Scientist: The binder covers a patch of helices and neighbouring strands on a NIPSNAP domain-containing protein from Bacteroidota.

The target sequence is: MYIVRDIFQLKFGMFKEAIAAMRKASKHNLLPSQQFTILSDFTGDAYRLVLESNYSSLAEFEHFLTHGMADPKWQEFYGEFKNYIVSSHREIMKRHDVS

The starting nanobody is: QVQLVESGGGLVQAGGSLRLSCAASGSTSSILLMGWYRQAPGKERELVAAISALSGRLYYADSVKGRFTISRDNAKNTVYLQMNSLKPEDTAVYYCAAAASDSFGLYWGQGTQVTVSS

In silico complex, binder last:
Amino acid sequence: MYIVRDIFQLKFGMFKEAIAAMRKASKHNLLPSQQFTILSDFTGDAYRLVLESNYSSLAEFEHFLTHGMADPKWQEFYGEFKNYIVSSHREIMKRHDVS
Amino acid sequence: QVQLVESGGGLVQAGGSLRLSCAASGSTSSILLMGWYRQAPGKERELVAAISALSGRLYYADSVKGRFTISRDNAKNTVYLQMNSLKPEDTAVYYCAAAASDSFGLYWGQGTQVTVSS
Repeated sequence: MYIVRDIFQLKFGMFKEAIAAMRKASKHNLLPSQQFTILSDFTGDAYRLVLESNYSSLAEFEHFLTHGMADPKWQEFYGEFKNYIVSSHREIMKRHDVS
Repeated sequence: QVQLVESGGGLVQAGGSLRLSCAASGSTSSILLMGWYRQAPGKERELVAAISALSGRLYYADSVKGRFTISRDNAKNTVYLQMNSLKPEDTAVYYCAAAASDSFGLYWGQGTQVTVSS
């Protein structure tokens, strides 16, 4: 199980706009609709938005990326969304069950 | 960061061939997919072909299947687009793009012009 975490540093005052863009992207099936969570900071650095998604394999993630690349609505979404962020980075993590 | 530099564009007569190259540098180990987009004047940018850096899986737009071939030189982090049987409607700026494990958005090259005369 792989966790893909996209961490966005938002521009000051742009939280509502960023969330609205994410809701539109979800409505158009541009996000992993069954396996994602959107988080914001509670403590720590302010104005962070985190998109966390789950994949059973890296091949599943590649397949999702390919669909996004081919869909013009993804480019439209990102063209808007990038205006709300200062920076972003992605981390891909493995999940380990320890029970 | 990934930097992408395209080359190989130019003017060619209909029915001719061109080979585009895209060299990647920087954090190239993060690249998951590389591909080619094209944009004709007044049109939306469209995905033409893509190749997975991990699996080698290929994608082609229907308009170029059988005429264009994407390939990757794994050792050099370079992707090629062999364009055969070129048509005037293939005239566009061709952009290299990469999807990477370190970025939500795509990395883009600056583009190379392809012009197909009738």

Colleague: All structures and binding outcomes here are computer predictions, not measurements. Numbering runs sequentially along each chain, without an antibody scheme.

Scientist: Take the binder substitutions S52Y/S101A. In CDR2, S52 hydrogen-bonds to target E62; in CDR3, S101 grazes target R90 and I92.

Colleague: The pair comes out level in the prediction, so the start remains the incumbent, our best so far. The pose shifts, Y52 packs against target E62 and T66, and A101 bonds backbone to backbone with R90. Lost contacts with target M69 may offset those gains.

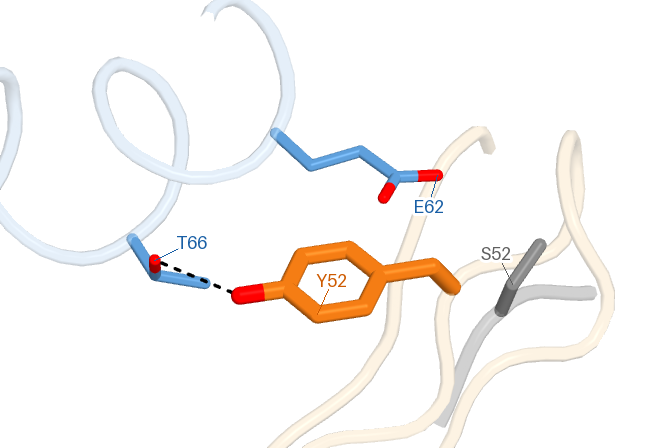
S52Y near target E62 and T66, with the old binder overlaid on the new pose; old side chains are gray, new ones orange and target residues blue. Only one of the repeated predictions is pictured each time, with dashes for its possible hydrogen bonds; the text follows the consensus of the predictions, so the two can differ.

Scientist: What about D102I in CDR3? The aspartate's backbone bonds to that of target R90.

Colleague: It comes out far behind in the prediction and is dropped. The backbone bond survives, so the contacts don't explain the loss.

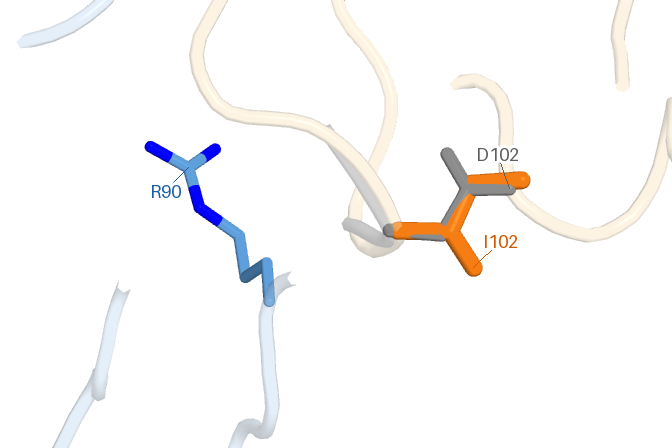
D102I beside target R90.

Scientist: And S103T/F104T, in the same loop? S103 has a backbone bond with target R90, while F104 sits among target D6, F8, L51, W74, F77, Y78 and F81.

Colleague: The prediction puts that behind the incumbent. T103 bonds to target S88 instead, and T104 reaches only D6, F8 and Y78. Threonine is probably too small for this largely aromatic pocket, though either substitution could contribute.

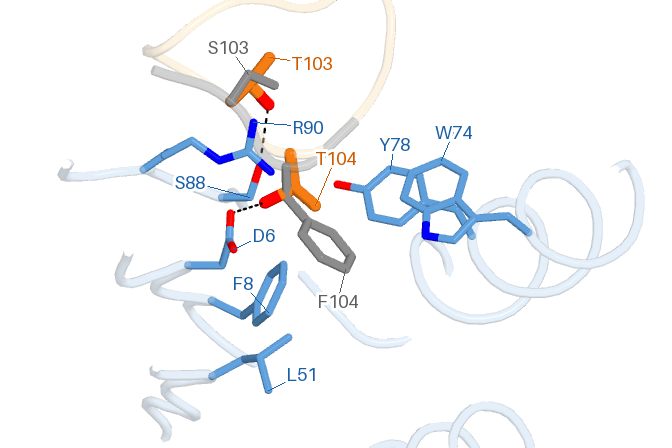
S103T/F104T with target D6, F8, W74, Y78, S88 and R90.

Scientist: Suppose only that serine by target R90 changes, with S103N.

Colleague: Predicted binding is about the same, and serine stays. Asparagine keeps the backbone bond and adds a hydrogen bond to target S88, apparently worth little.

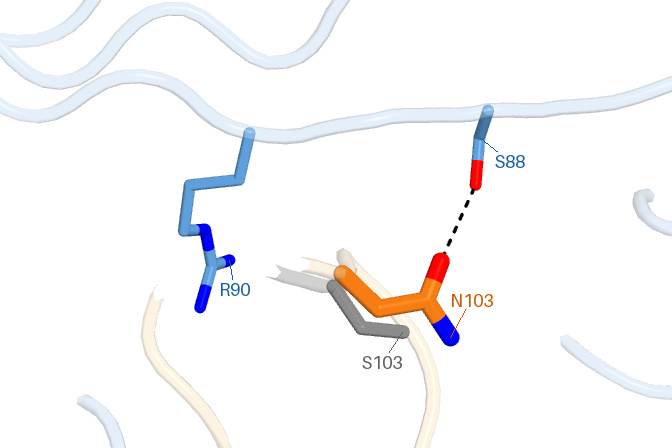
S103N with target S88 and R90.

Scientist: How does S52K fare, replacing the serine bonded to target E62?

Colleague: It falls behind in the prediction. Lysine lies against target E62 and T66 without forming a salt bridge, and binder L33 loses target L65. Since tyrosine is tolerated, a poorly satisfied charge seems likelier than simple bulk.

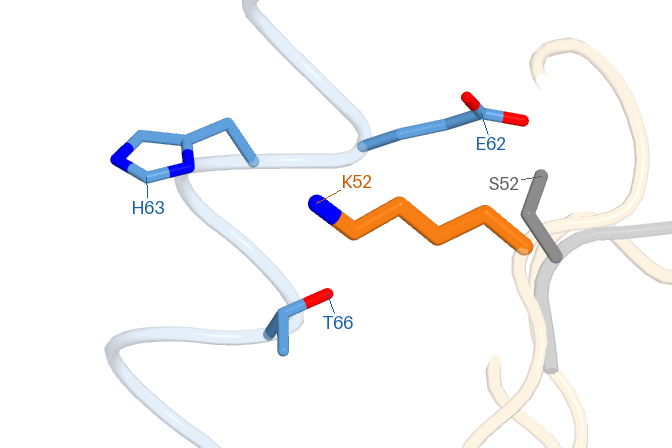
S52K near target E62, H63 and T66.

Scientist: Next is L33I/L54R. In CDR1, L33 contacts target E62, L65, T66 and M69; in CDR2, L54 rests on E62.

Colleague: This comes out ahead in the prediction and becomes the incumbent. I33 keeps the same partners, R54 adds target L58, and binder R57 packs against target H63, although S52 loses its hydrogen bond. Broader helix coverage may help, but neither substitution can be credited alone.

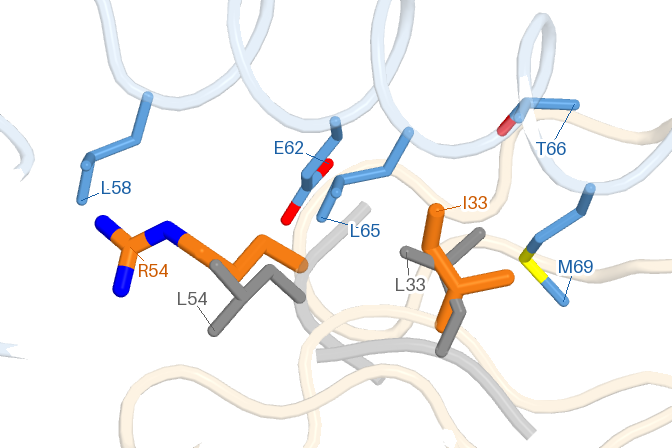
L33I/L54R along target L58, E62, L65, T66 and M69.

Scientist: Then R54T/S103K? R54 lies on target L58 and E62, and S103 has its backbone bond with R90.

Colleague: The prediction is essentially unchanged, as is the incumbent. Binder T54 and S52 both bond to E62, perhaps compensating for lost packing. K103 retains the backbone bond, which needs no particular side chain.

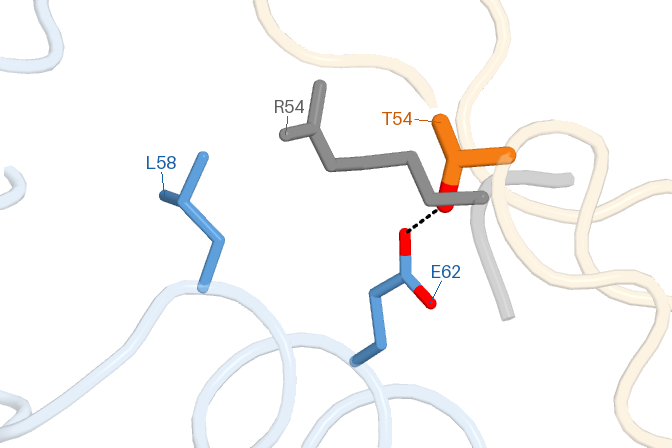
R54T near target L58 and E62.

Scientist: Consider L32E/F104M. L32, in CDR1, touches target F61 and L65, and F104 occupies the aromatic pocket.

Colleague: The pair moves ahead in the prediction and is carried forward. E32 makes a salt bridge with target R90. M104 keeps much of the pocket, adds target F64 and gains backbone hydrogen bonds with W74 and Y78. The pose shifts, taking the binder's framework Y37 from target M69 to T66 and A70. Charge pairing and a flexible pocket filler are both plausible causes.

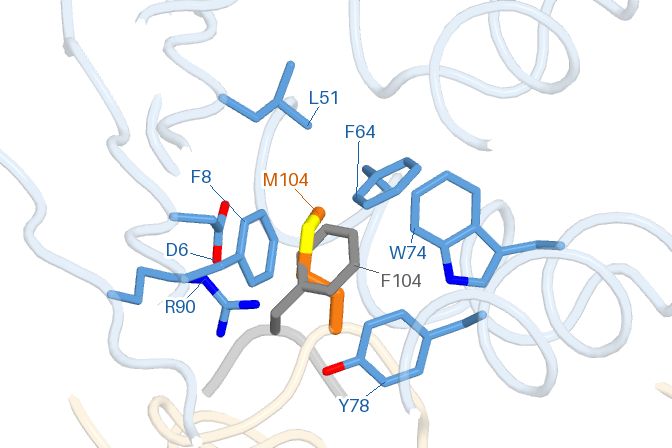
F104M with target D6, F8, L51, F64, W74 and Y78.

Scientist: What does S55T do in CDR2, where serine now just brushes target E62?

Colleague: It ties in the prediction and isn't kept. Threonine only skims target L58 and E62, so its extra methyl probably has little to grip.

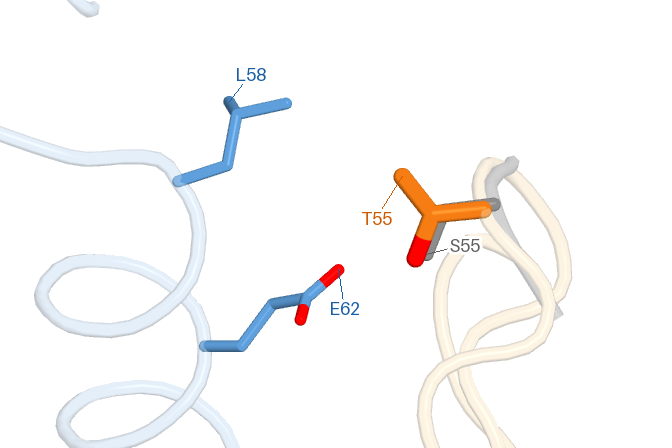
S55T near target L58 and E62.

Scientist: And I33L? The isoleucine contacts target E62, L65 and T66.

Colleague: Neither leads in the prediction, so I33 stays. Leucine loses L65 but holds the other two, suggesting that either shape serves in this pose.

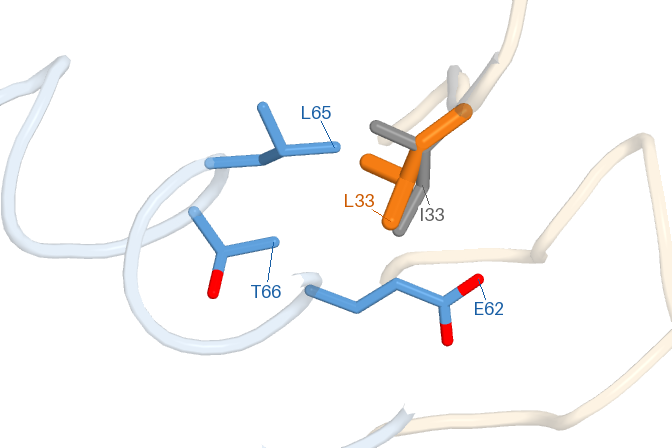
I33L with target E62, L65 and T66.

Scientist: Now E32Q/Y59T. E32 pairs with target R90, while Y59 in CDR2 packs on and bonds to target E62.

Colleague: That draws level in the prediction, and the incumbent stands. Q32 hydrogen-bonds to R90, and T59 has no stable contact. A neutral polar partner for R90 seems sufficient, and the tyrosine appears dispensable.

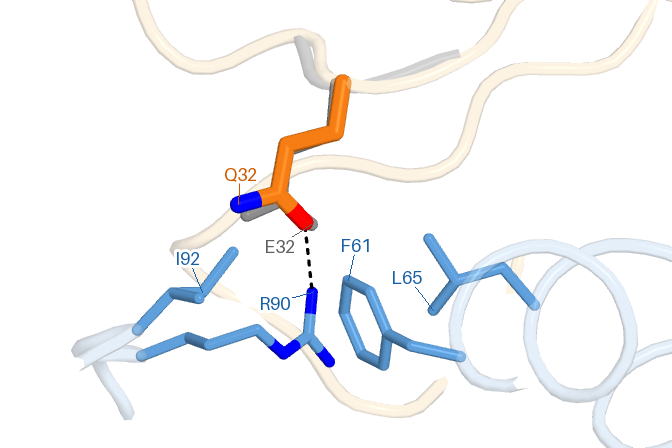
E32Q with target F61, L65, R90 and I92.

Scientist: What if those partners of target R90 and E62 become E32W/Y59K?

Colleague: The prediction leaves that far behind. W32 lies on target L58, F61 and L65, and K59 on T66 and A70. The pose shifts, returning binder Y37 to target M69. Losing the polar link to R90 may be responsible, though lysine could share the blame.

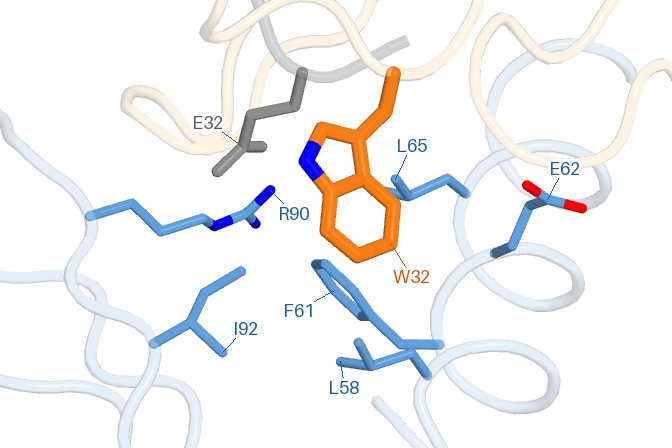
E32W with target L58, F61, L65 and R90.

Scientist: How about I33M/A99L? I33 touches target E62, L65 and T66, and A99 in CDR3 also touches L65.

Colleague: It trails by a wide margin in the prediction. No reliable pose emerges, so there are no contacts to interpret. Crowding around L65 is only a guess.

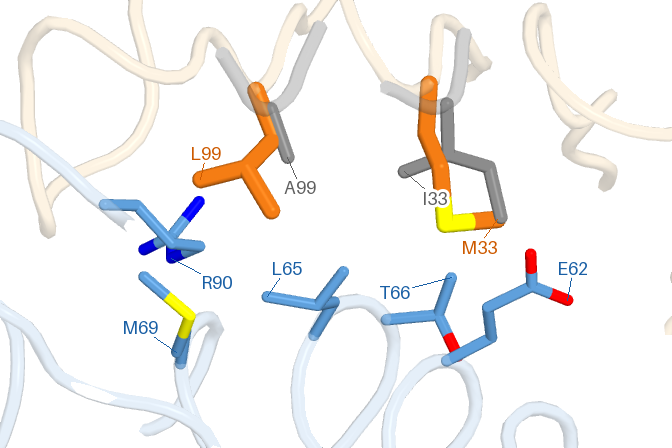
I33M/A99L with target E62, L65, T66 and M69.

Scientist: And A99P/M104F, changing the alanine on target L65 and the methionine in the pocket?

Colleague: Those come out behind in the prediction and are discarded. P99 still touches L65. F104 regains target F77 and F81 but loses F64 and the backbone bond with Y78. Methionine may fit better, or proline may constrain the loop; this round cannot separate them.

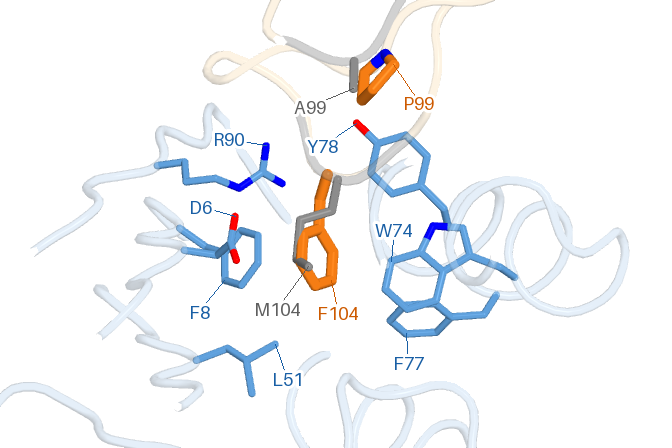
A99P/M104F with target D6, F8, L51, W74, F77 and Y78.

Scientist: Take E32L/Y59I, again replacing partners of target R90 and E62.

Colleague: The incumbent stays far ahead in the prediction. L32 settles on target F61 and L65, I59 touches T66, and the pose shifts much as with tryptophan. Together, these rounds suggest that a polar residue 32 holds the favored pose, although position 59 changes each time too.

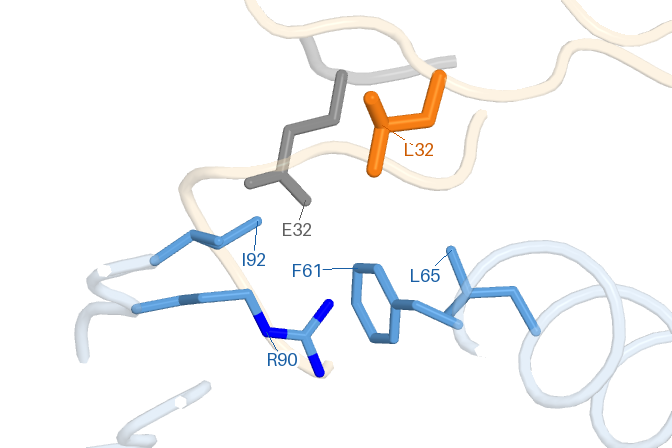
E32L with target F61, L65, R90 and I92.

Scientist: What of R54L? In the incumbent, arginine makes only glancing contact with target L58 and I92.

Colleague: Leucine comes out ahead in the prediction, giving a new incumbent. It packs against target F61 and I92, while binder S52 and S55 gain contacts with E62. This is the starting residue, but the shifted pose apparently offers it a hydrophobic patch it didn't reach before.

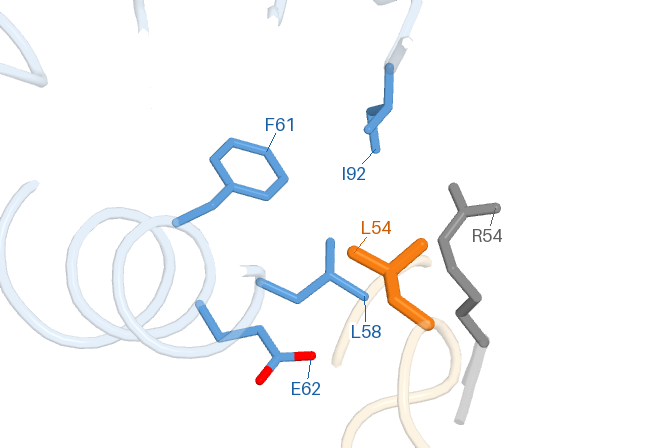
R54L with target L58, F61, E62 and I92.

Scientist: And L54S/L106I? L54 covers target F61 and I92, and L106 in CDR3 contacts target M69 and A70.

Colleague: In the prediction, that slips behind. I106 keeps both partners, whereas S54 merely brushes target E62. Uncovering the hydrophobic patch is the likelier cost, though it isn't isolated.

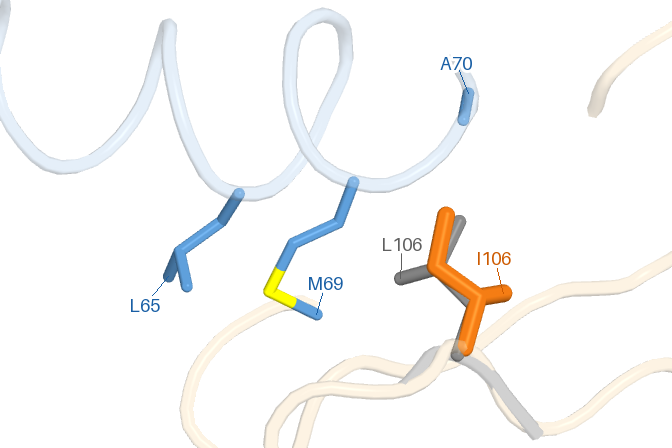
L106I with target L65, M69 and A70.

Scientist: Which design is best overall?

Colleague: The one from the R54L round, which differs from the start by L32E/L33I/F104M. It comes out far ahead of the start in the prediction, with a confidently modelled interface.

Its sequence is: QVQLVESGGGLVQAGGSLRLSCAASGSTSSIEIMGWYRQAPGKERELVAAISALSGRLYYADSVKGRFTISRDNAKNTVYLQMNSLKPEDTAVYYCAAAASDSMGLYWGQGTQVTVSS

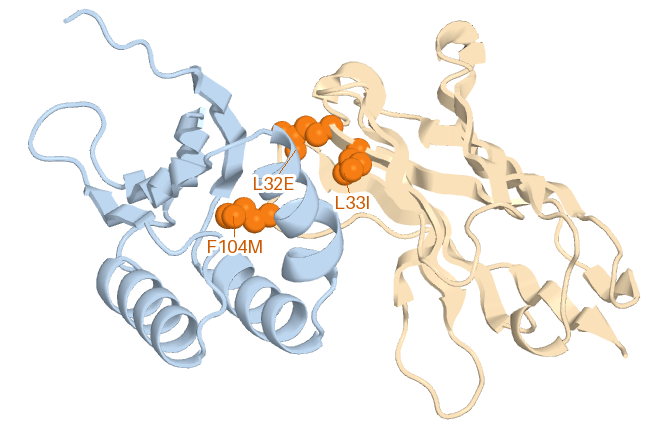
The final complex, with the target pale blue, the binder pale orange and side chains that differ from the start as orange spheres.

Scientist: So what does this target want from a binder?

Colleague: The predictions favor glutamate or glutamine at binder position 32, facing target R90, which also bonds with the CDR3 backbone. They favor a sizeable hydrophobic residue at 104, methionine in the best design, for the pocket around target F8, W74 and Y78, and leucine at 54 over target F61 and I92. Isoleucine or leucine at 33 and alanine at 99 suit the helix, while binder S52, S55, R57 and Y59 surround target E62 with polar groups. Positions 55 and 103 tolerate some variation.

Avoid isoleucine at 102 and lysine at 52. On the weaker evidence of paired substitutions, also avoid hydrophobic residues at 32, a small residue at 104, serine at 54, and enlarging 33 and 99 together.